Minibinder recognition of a peptidase M28 domain surface

The surface covered by the binder lay on a peptidase M28 domain-containing protein from an Acidobacteriota bacterium. It ran from a helix and its adjoining strand to a second helical stretch and the loop beyond, mixing nonpolar side chains with charged ones. The binder was a helical miniprotein of 71 residues. All structures and outcomes were computed, and nothing was measured in a laboratory.

Target sequence: MSHTLSYRLNAAVCCLVALGGQTLVAQTPTTFAPETEPLSDLVEHATRLDQPSADARFDALIALLDEHGLAYEIQPFPNRRADEAGPAQGRNVSVSIGTGDREIIVGAHADAAMLRDGSLSHAMVDNAGAVAVLARVAQTLATQDLRHRVRVLFCDLEELNLLGSEHLVGTLDPSRIAGMINVDIAGYGDTLLYGPAVGEGNDVVYTAMRHVCADAGHRCLEFAQFPPSDDRNFQAAGIPNISLGTLPELEAHQLWLMLNAGPDSGLADGFVPPILRTIHTPADTADKLDAAGMTLAYNVVMDLILELDRGAR

Starting binder: MSEEEKKFKKFRIKQLKDLIKVIEKMMEMLRDEIKDIDDPDKKEKIRKKIEKLDKMKERLEKKIEELEKEE

Folding the sequences together gives this model.
């Protein structure tokens, strides 16, 4: 009984891997159209990652990908900072769609920050909202006619100085990566923000993002200086990259002023938008996520992937 | 200038106008906050913050004028 059940589960996973990249694309590709109504499941999907431990959160991520019918790969890596903080090992997770010679990478970190009292952040805004959006993106990509392979990446240990993306990038051939899209914070407000726009070699991704924003008329705010996330390891490797997210309109502009008004403005000192006092605290809870904002992030990420897929050859 | 370049410029000007609107809202919020403060040192810190926001608004207005002159 248990041997037969284990074999069936393993066979189902293998079949999903084979079906996800090959059979569905060969039958009837669909044309993507942005969603005009909120995707009501996204908030609930994000809340599944609200777990008391890193292992439980990881298991919830895997269960979410399984529910989406996604074939995934787990990339274990040693935590080189284990003597200072965190677990002995991290686990990146990826979903690959399509068969192109070059890749587009779309990533969101899945780990939660450890709080000062030793408990885990709920980590809803930072970053379960983005994880739920990207699980849906991966599901939609399986039906698209893609020129590139698209890797949807769920990085671990981003909260320990970007260790998961550091390891992942070390395994890449940068010449085979057409671009990387990082999503950090999705579904908190509906103002899009992206950056850092001053990085060398990123013109292809920023041109694509500006097209997406202009064509749809989104409220988008371009940052020369932008908060660091997993995009930084791709920048260091010379891979074209962009980081994006959503915030409430006031907070997005407050953050822009804090980071980009210039040292002579005097606006960096003591001006802290509420989002910076929310993440990495107990206040980072699911009530801050909004299905309409998460659906906006889903639409924008899909449009950006497809813009890059069409343009980045 | 191409139609694409015109679209991006229009989009950029809208971003700057939206930022100015948010700066105006922030200055209103700070002016309202002063009404409830008795400490003169705390009031003066807020007045300086309003001045800095107003100077930033002026810089952004100049940037919009420059962009409008390009076409």

Binder helix 1 supplied most of the starting interface. Near its beginning, E4 hydrogen-bonded to target H211, K7 formed a salt bridge with target D215, and F8 and F11 rested on the same target helix. Farther along, L19, V22, I23, M26 and M29 covered the target stretch from E249 to L257. Helix 2 reached the loop around target L267 through K52, L53 and M56. Below, three-digit residue numbers always belong to the target and smaller ones to the binder.

The first design, M26N/M29I, replaced a methionine nestled among target L250, Q254, L257 and F271, and another that touched L250. With these mutations applied, predicted binding fell far below that of the starting design, which remained the running best. No reliable bound arrangement emerged. A short, polar asparagine probably suited the largely nonpolar site poorly, although M29I may have contributed.

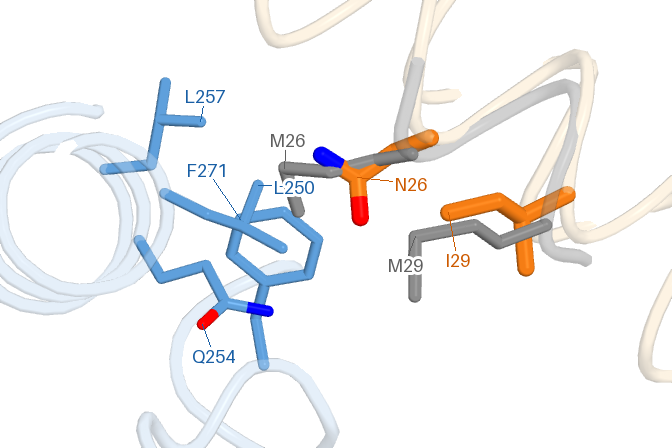
M26N/M29I beside target L250, Q254, L257 and F271, with old side chains in gray, new ones in orange and target residues in blue. In every panel, a dashed line is a polar contact in that particular model; the text goes by what most predictions agree on, which may be fewer bonds.

In Q15L/L19V/M56V, the original glutamine had hydrogen-bonded to the backbone of target C220, L19 had lain against H253, W256 and L257, and M56 against A261 and L267. The variant was dropped, being predicted to bind far worse. Its position on the target was uncertain. Losing a hydrogen-bonding side chain while shortening two nonpolar ones may have weakened several parts of the interface at once.

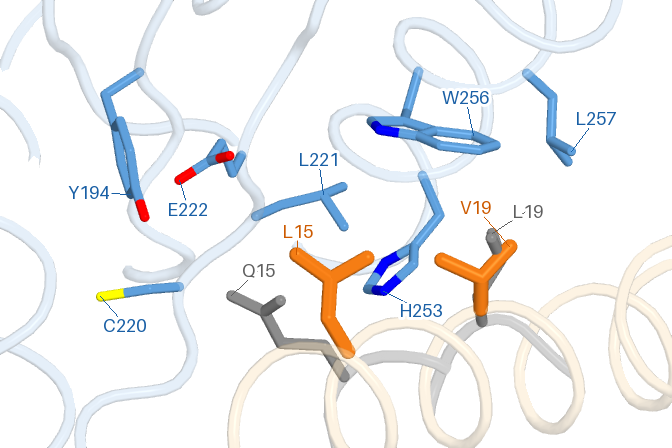
L19V and Q15L near target C220, H253, W256 and L257.

F11S/Q15Y/R59V altered the ring resting on target C213, A214 and C220, the glutamine bonded to C220, and an arginine that only grazed A261 and S265. It left the modelled hold on the target far looser than that of the running best. With no dependable complex to inspect, the loss of nonpolar surface at position 11 and the added bulk at 15 were only possible causes.

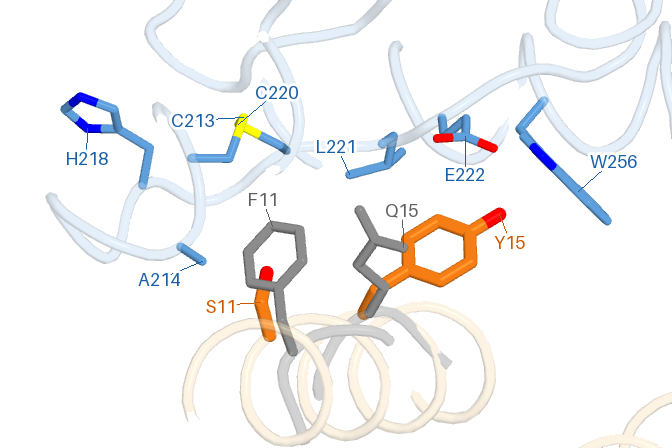
Q15Y and F11S near target C213, A214, C220 and E222.

F8M/V22L changed the phenylalanine lying on target R210 and H211 and the valine beside E249 and H253. When the pair was introduced, expected binding went down sharply. The binder could not be placed with confidence. A flat ring may have fitted against arginine and histidine better than flexible methionine did, but the leucine could equally have been responsible.

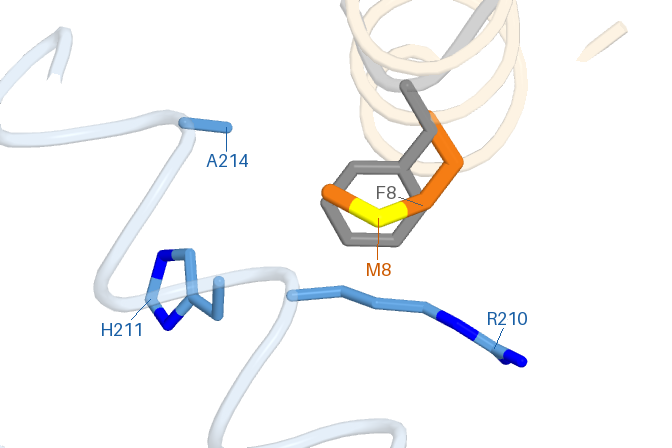
F8M beside target R210, H211 and A214.

R12H/L19K exchanged an arginine with no persistent target contact and the leucine on target H253, W256 and L257. This variant was a keeper, predicted to bind far better, and became the running best. H12 made no lasting contact, whereas K19 lay along L221, H253 and W256. Q15 moved its hydrogen bond from the backbone of C220 to that of E222, K7 gained one to H211, and M26 reached H253, while I23 left L257. Lysine was the likelier cause, since its long chain can lie against aromatic rings while its charge stays solvated, but it was not tested alone.

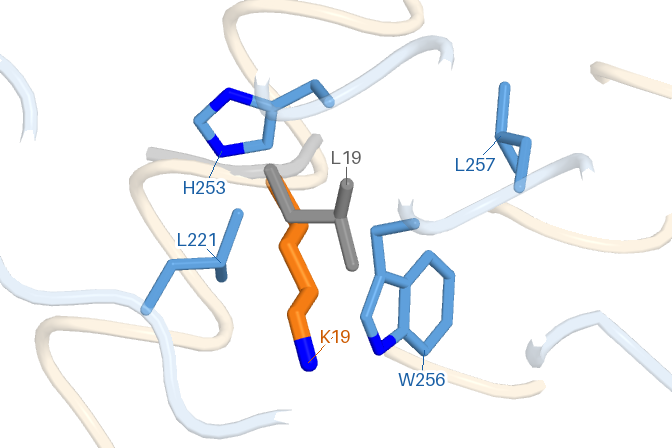
L19K among target L221, H253, W256 and L257.

E4Q/F11I/K19S replaced the glutamate bonded to target H211, the ring on C213, A214 and C220, and the lysine along L221, H253 and W256. It left the predicted hold looser than that of the running best. Q4 kept the hydrogen bond, but I11 touched only A214, and S19 traded the lysine's packing for a hydrogen bond to H253. Q15 bonded to the C220 backbone again. A small polar contact apparently could not repay the lost surface.

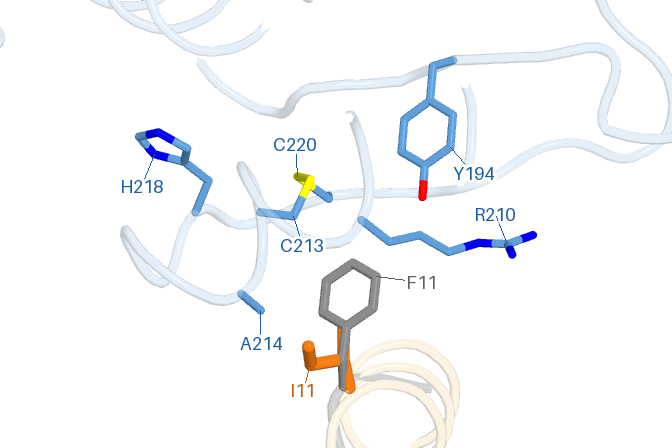
F11I near target R210, C213, A214 and C220.

Before E4Y/K52L/L53Q, E4 had bonded to target H211, K52 had bonded to the G266 backbone and leaned on L267, and L53 had met L267 and F271. Once the mutations were applied, computed binding dropped steeply. No trustworthy pose remained. Leucine cannot donate the lysine's hydrogen bond, and glutamine is a poor partner for nonpolar loop residues, although the bulky tyrosine may also have mattered.

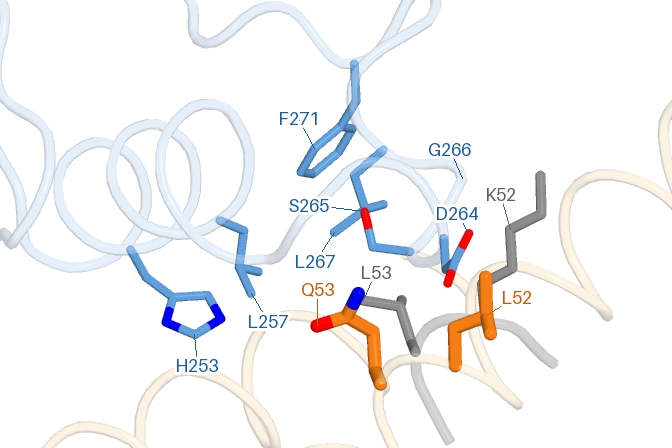
K52L and L53Q beside target G266, L267 and F271.

K7V/M56V removed a lysine that bonded to target H211, touched A214 and paired with D215, along with the methionine on W256, A261 and L267. The variant was set aside as a weaker predicted binder. V7 merely brushed A214, V56 only skimmed its neighbors, and V22 lost contact with L250. Valine seemed too short at both sites, and it could not replace the salt bridge.

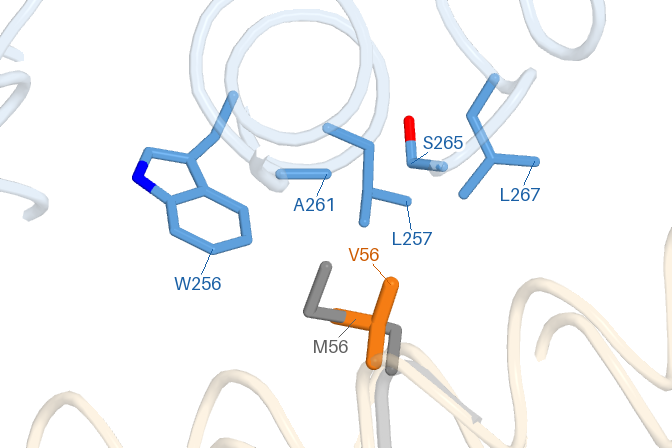
M56V near target W256, L257, A261, S265 and L267.

K21R/V22M/K45R changed two lysines that had no stable target partners and the valine against target E249, L250 and H253. It left the modelled hold tighter, and all three mutations joined the running best. R21 formed a salt bridge with E249, M22 kept the valine's partners, and R45 remained unengaged. The new charge pair and a more pliable side chain at 22 plausibly outweighed the approach of D18 to the like-charged E249 and the loss of contact between M56 and W256.

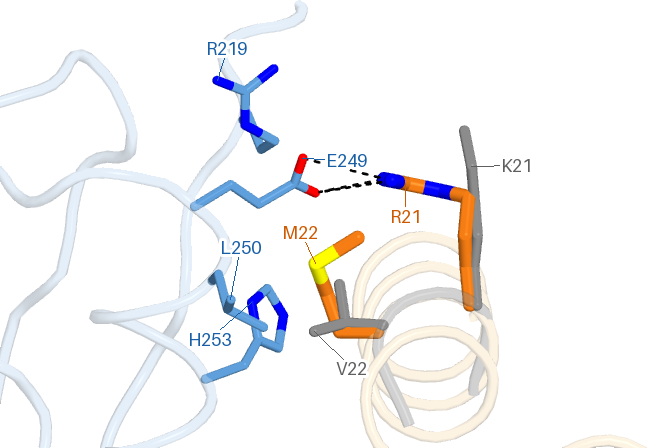
V22M and K21R near target R219, E249, L250 and H253.

M26T/M56V shortened the methionine spanning target L250, H253, Q254, L257 and F271 and the one on A261 and L267. With both in place, predicted binding went down by a large margin. T26 hardly reached L250, Q254 and F271, and V56 retained only A261. L30 also parted from F271, and K52 from L267. The small, branched replacements probably left this region underfilled.

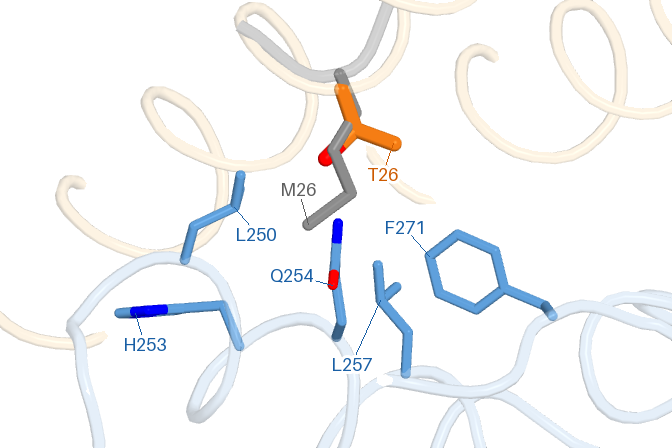
M26T among target L250, H253, Q254, L257 and F271.

F11V/M26L altered the ring on target R210, C213, A214 and C220 and the same broadly engaged M26. The variant showed no real gain or loss in predicted binding and was not carried forward. V11 touched only A214 and L26 only L250 and F271, while Q15 gained a hydrogen bond to the C220 backbone and contact with L221. Those additions may have offset the reduced packing.

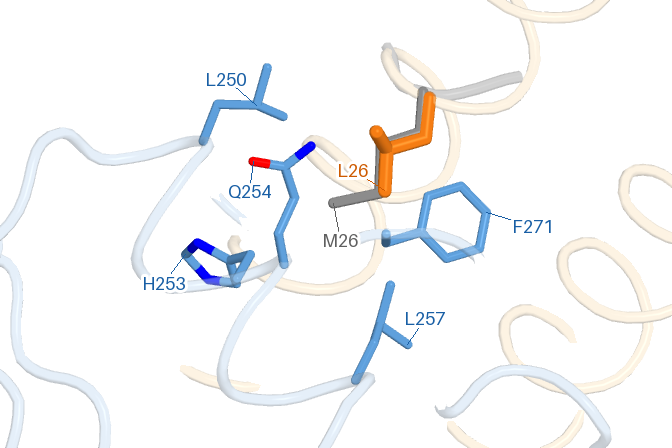
M26L among target L250, H253, Q254, L257 and F271.

In K14E/M22F/L30K, the old lysine had been at the fringe of target H218 and R219, M22 had covered E249, L250 and H253, and L30 had rested on F271. The mutations left the computed hold far looser than that of the running best. E14 had no regular partner, while F22 and K30 kept their predecessors' neighbors. D18 gained bonds to R219 and H253, but K7 lost H211 and F11 lost R210. These mixed changes did not explain so large a decline.

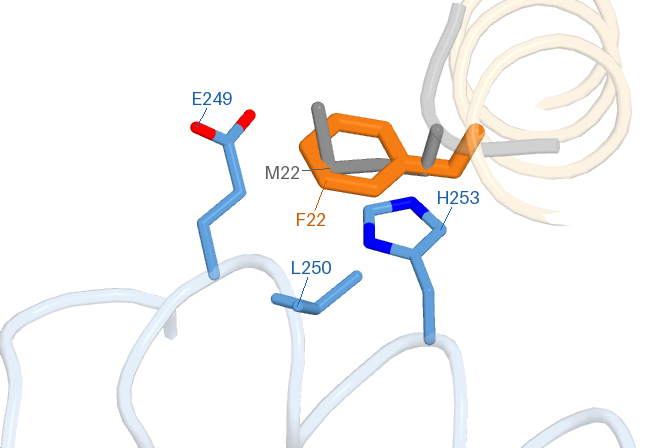
M22F beside target E249, L250 and H253.

F11V/I46A again reduced the ring lying between target R210 and C220, this time with an isoleucine that made no sustained target contact. When these were applied, expected binding stayed about flat, and the running best stood. V11 kept only A214, A46 stayed out of the interface, and Q15 picked up L221. The repeated tolerance of valine suggested that position 11 did not need an aromatic ring.

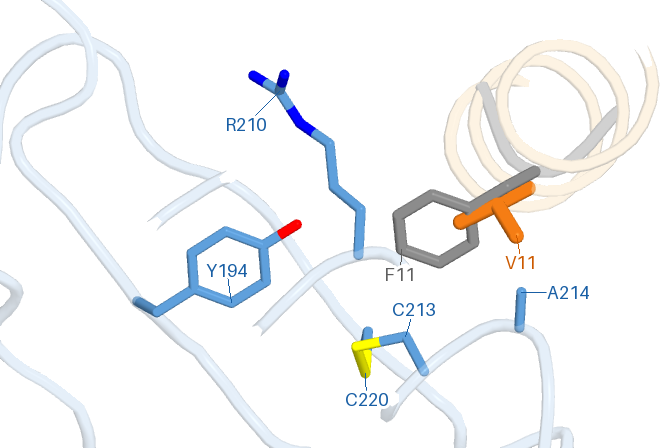
F11V near target Y194, R210, C213, A214 and C220.

M22L/K52G replaced the methionine on target E249, L250 and H253 and the lysine along G266 and L267. The variant was discarded, with binding predicted to be worse. L22 kept the same partners, but G52 scarcely met S265 and L267, M56 lost L267, and both E4 and K7 gave up interactions with H211. Reduced coverage of the loop was a plausible cause, though it could not be separated from the change at 22.

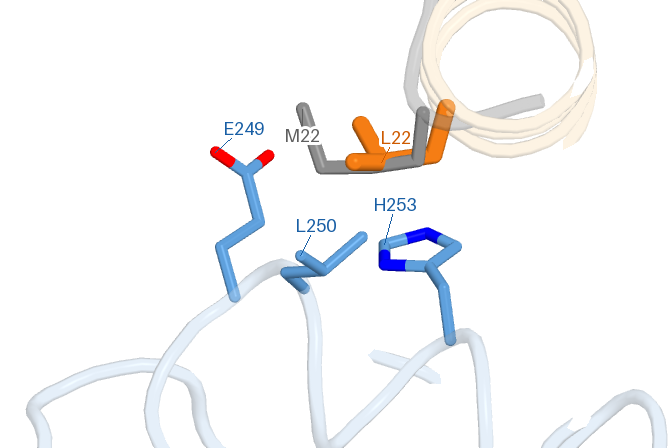
M22L beside target E249, L250 and H253.

E4D/M26L/K49L changed the glutamate bonded to target H211, the methionine reaching from L250 to F271, and a lysine bonded to the G270 backbone. It left the predicted hold much as it was, and was not adopted. D4 preserved the hydrogen bond, L26 met L250, Q254 and F271, and L49 rested against G270 without bonding to it. Leucine again appeared to supply enough nonpolar surface at 26.

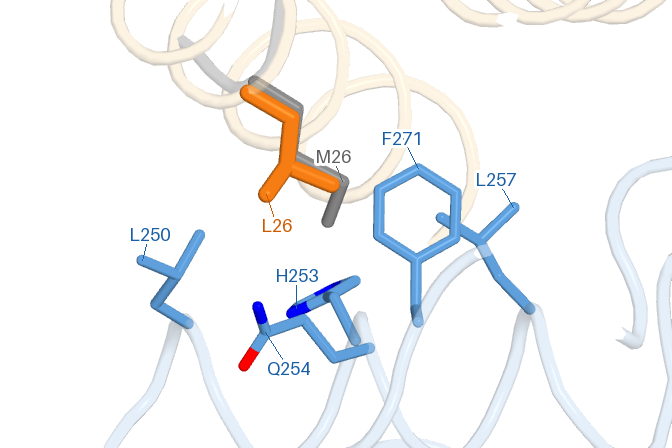
M26L with target L250, H253, Q254, L257 and F271.

M22L/M26I replaced both methionines that shared target L250 and H253. With this pair applied, modelled binding fell greatly. L22 kept its neighbors and I26 touched L250 and F271, while K7 lost H211, F11 lost R210 and K52 lost G266. Leucine at 26 had been tolerated with the same partners, so shape may have mattered: isoleucine, like threonine, branches next to the backbone. However, every design containing L22 had also fared poorly, so the cause remained ambiguous.

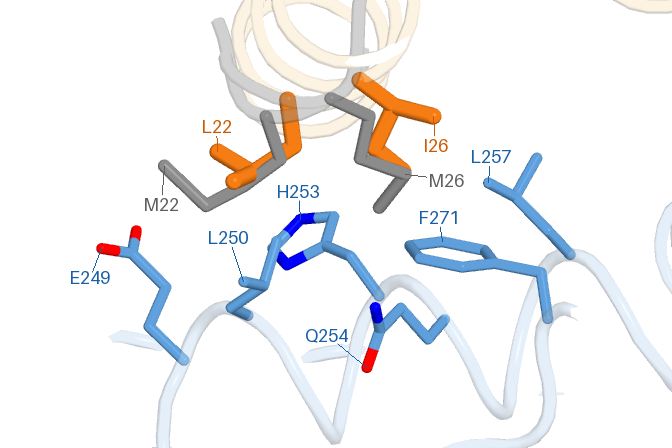
M26I and M22L near target E249, L250, H253 and F271.

The best design overall carried R12H/L19K/K21R/V22M/K45R. Its interface was modelled with confidence, and it was predicted to bind far better than the starting design.

Final binder: MSEEEKKFKKFHIKQLKDKIRMIEKMMEMLRDEIKDIDDPDKKERIRKKIEKLDKMKERLEKKIEELEKEE

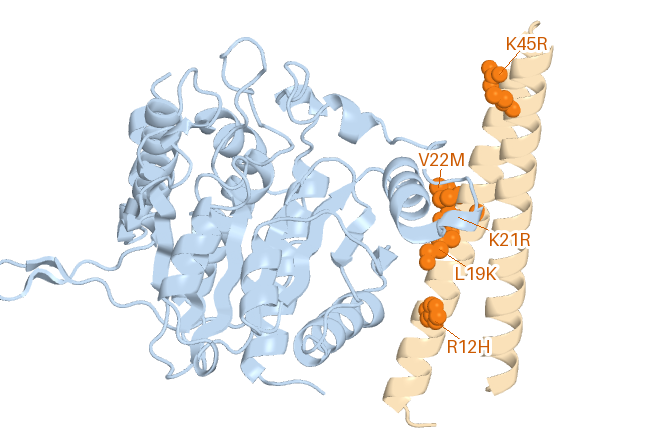
The final complex, with the target in pale blue, the binder in pale orange and side chains that differ from the start as orange spheres.

The predictions favored an interface centered on the middle of binder helix 1: lysine at 19 along target L221, H253 and W256, arginine at 21 opposite E249, and methionine at 22 over E249, L250 and H253. Position 26 accepted methionine or leucine against L250 and F271. On one flank, the favored designs kept a hydrogen-bonding residue at 4 and a phenylalanine at 8 beside H211, K7 paired with D215, and Q15 bonded to the target strand. On the other, K52, L53 and M56 covered the loop around L267. Valine at 11 and leucine at 49 were tolerated.

The predictions disfavored designs with short side chains at 7, 19, 52 or 56, leucine or phenylalanine at 22, asparagine, threonine or isoleucine at 26, or polar replacements at 11, 30 and 53. Because mutations always came in groups, each preference was an inference, but together they pointed to long, flexible side chains over the target's nonpolar patches, with complementary charges and hydrogen bonds alongside.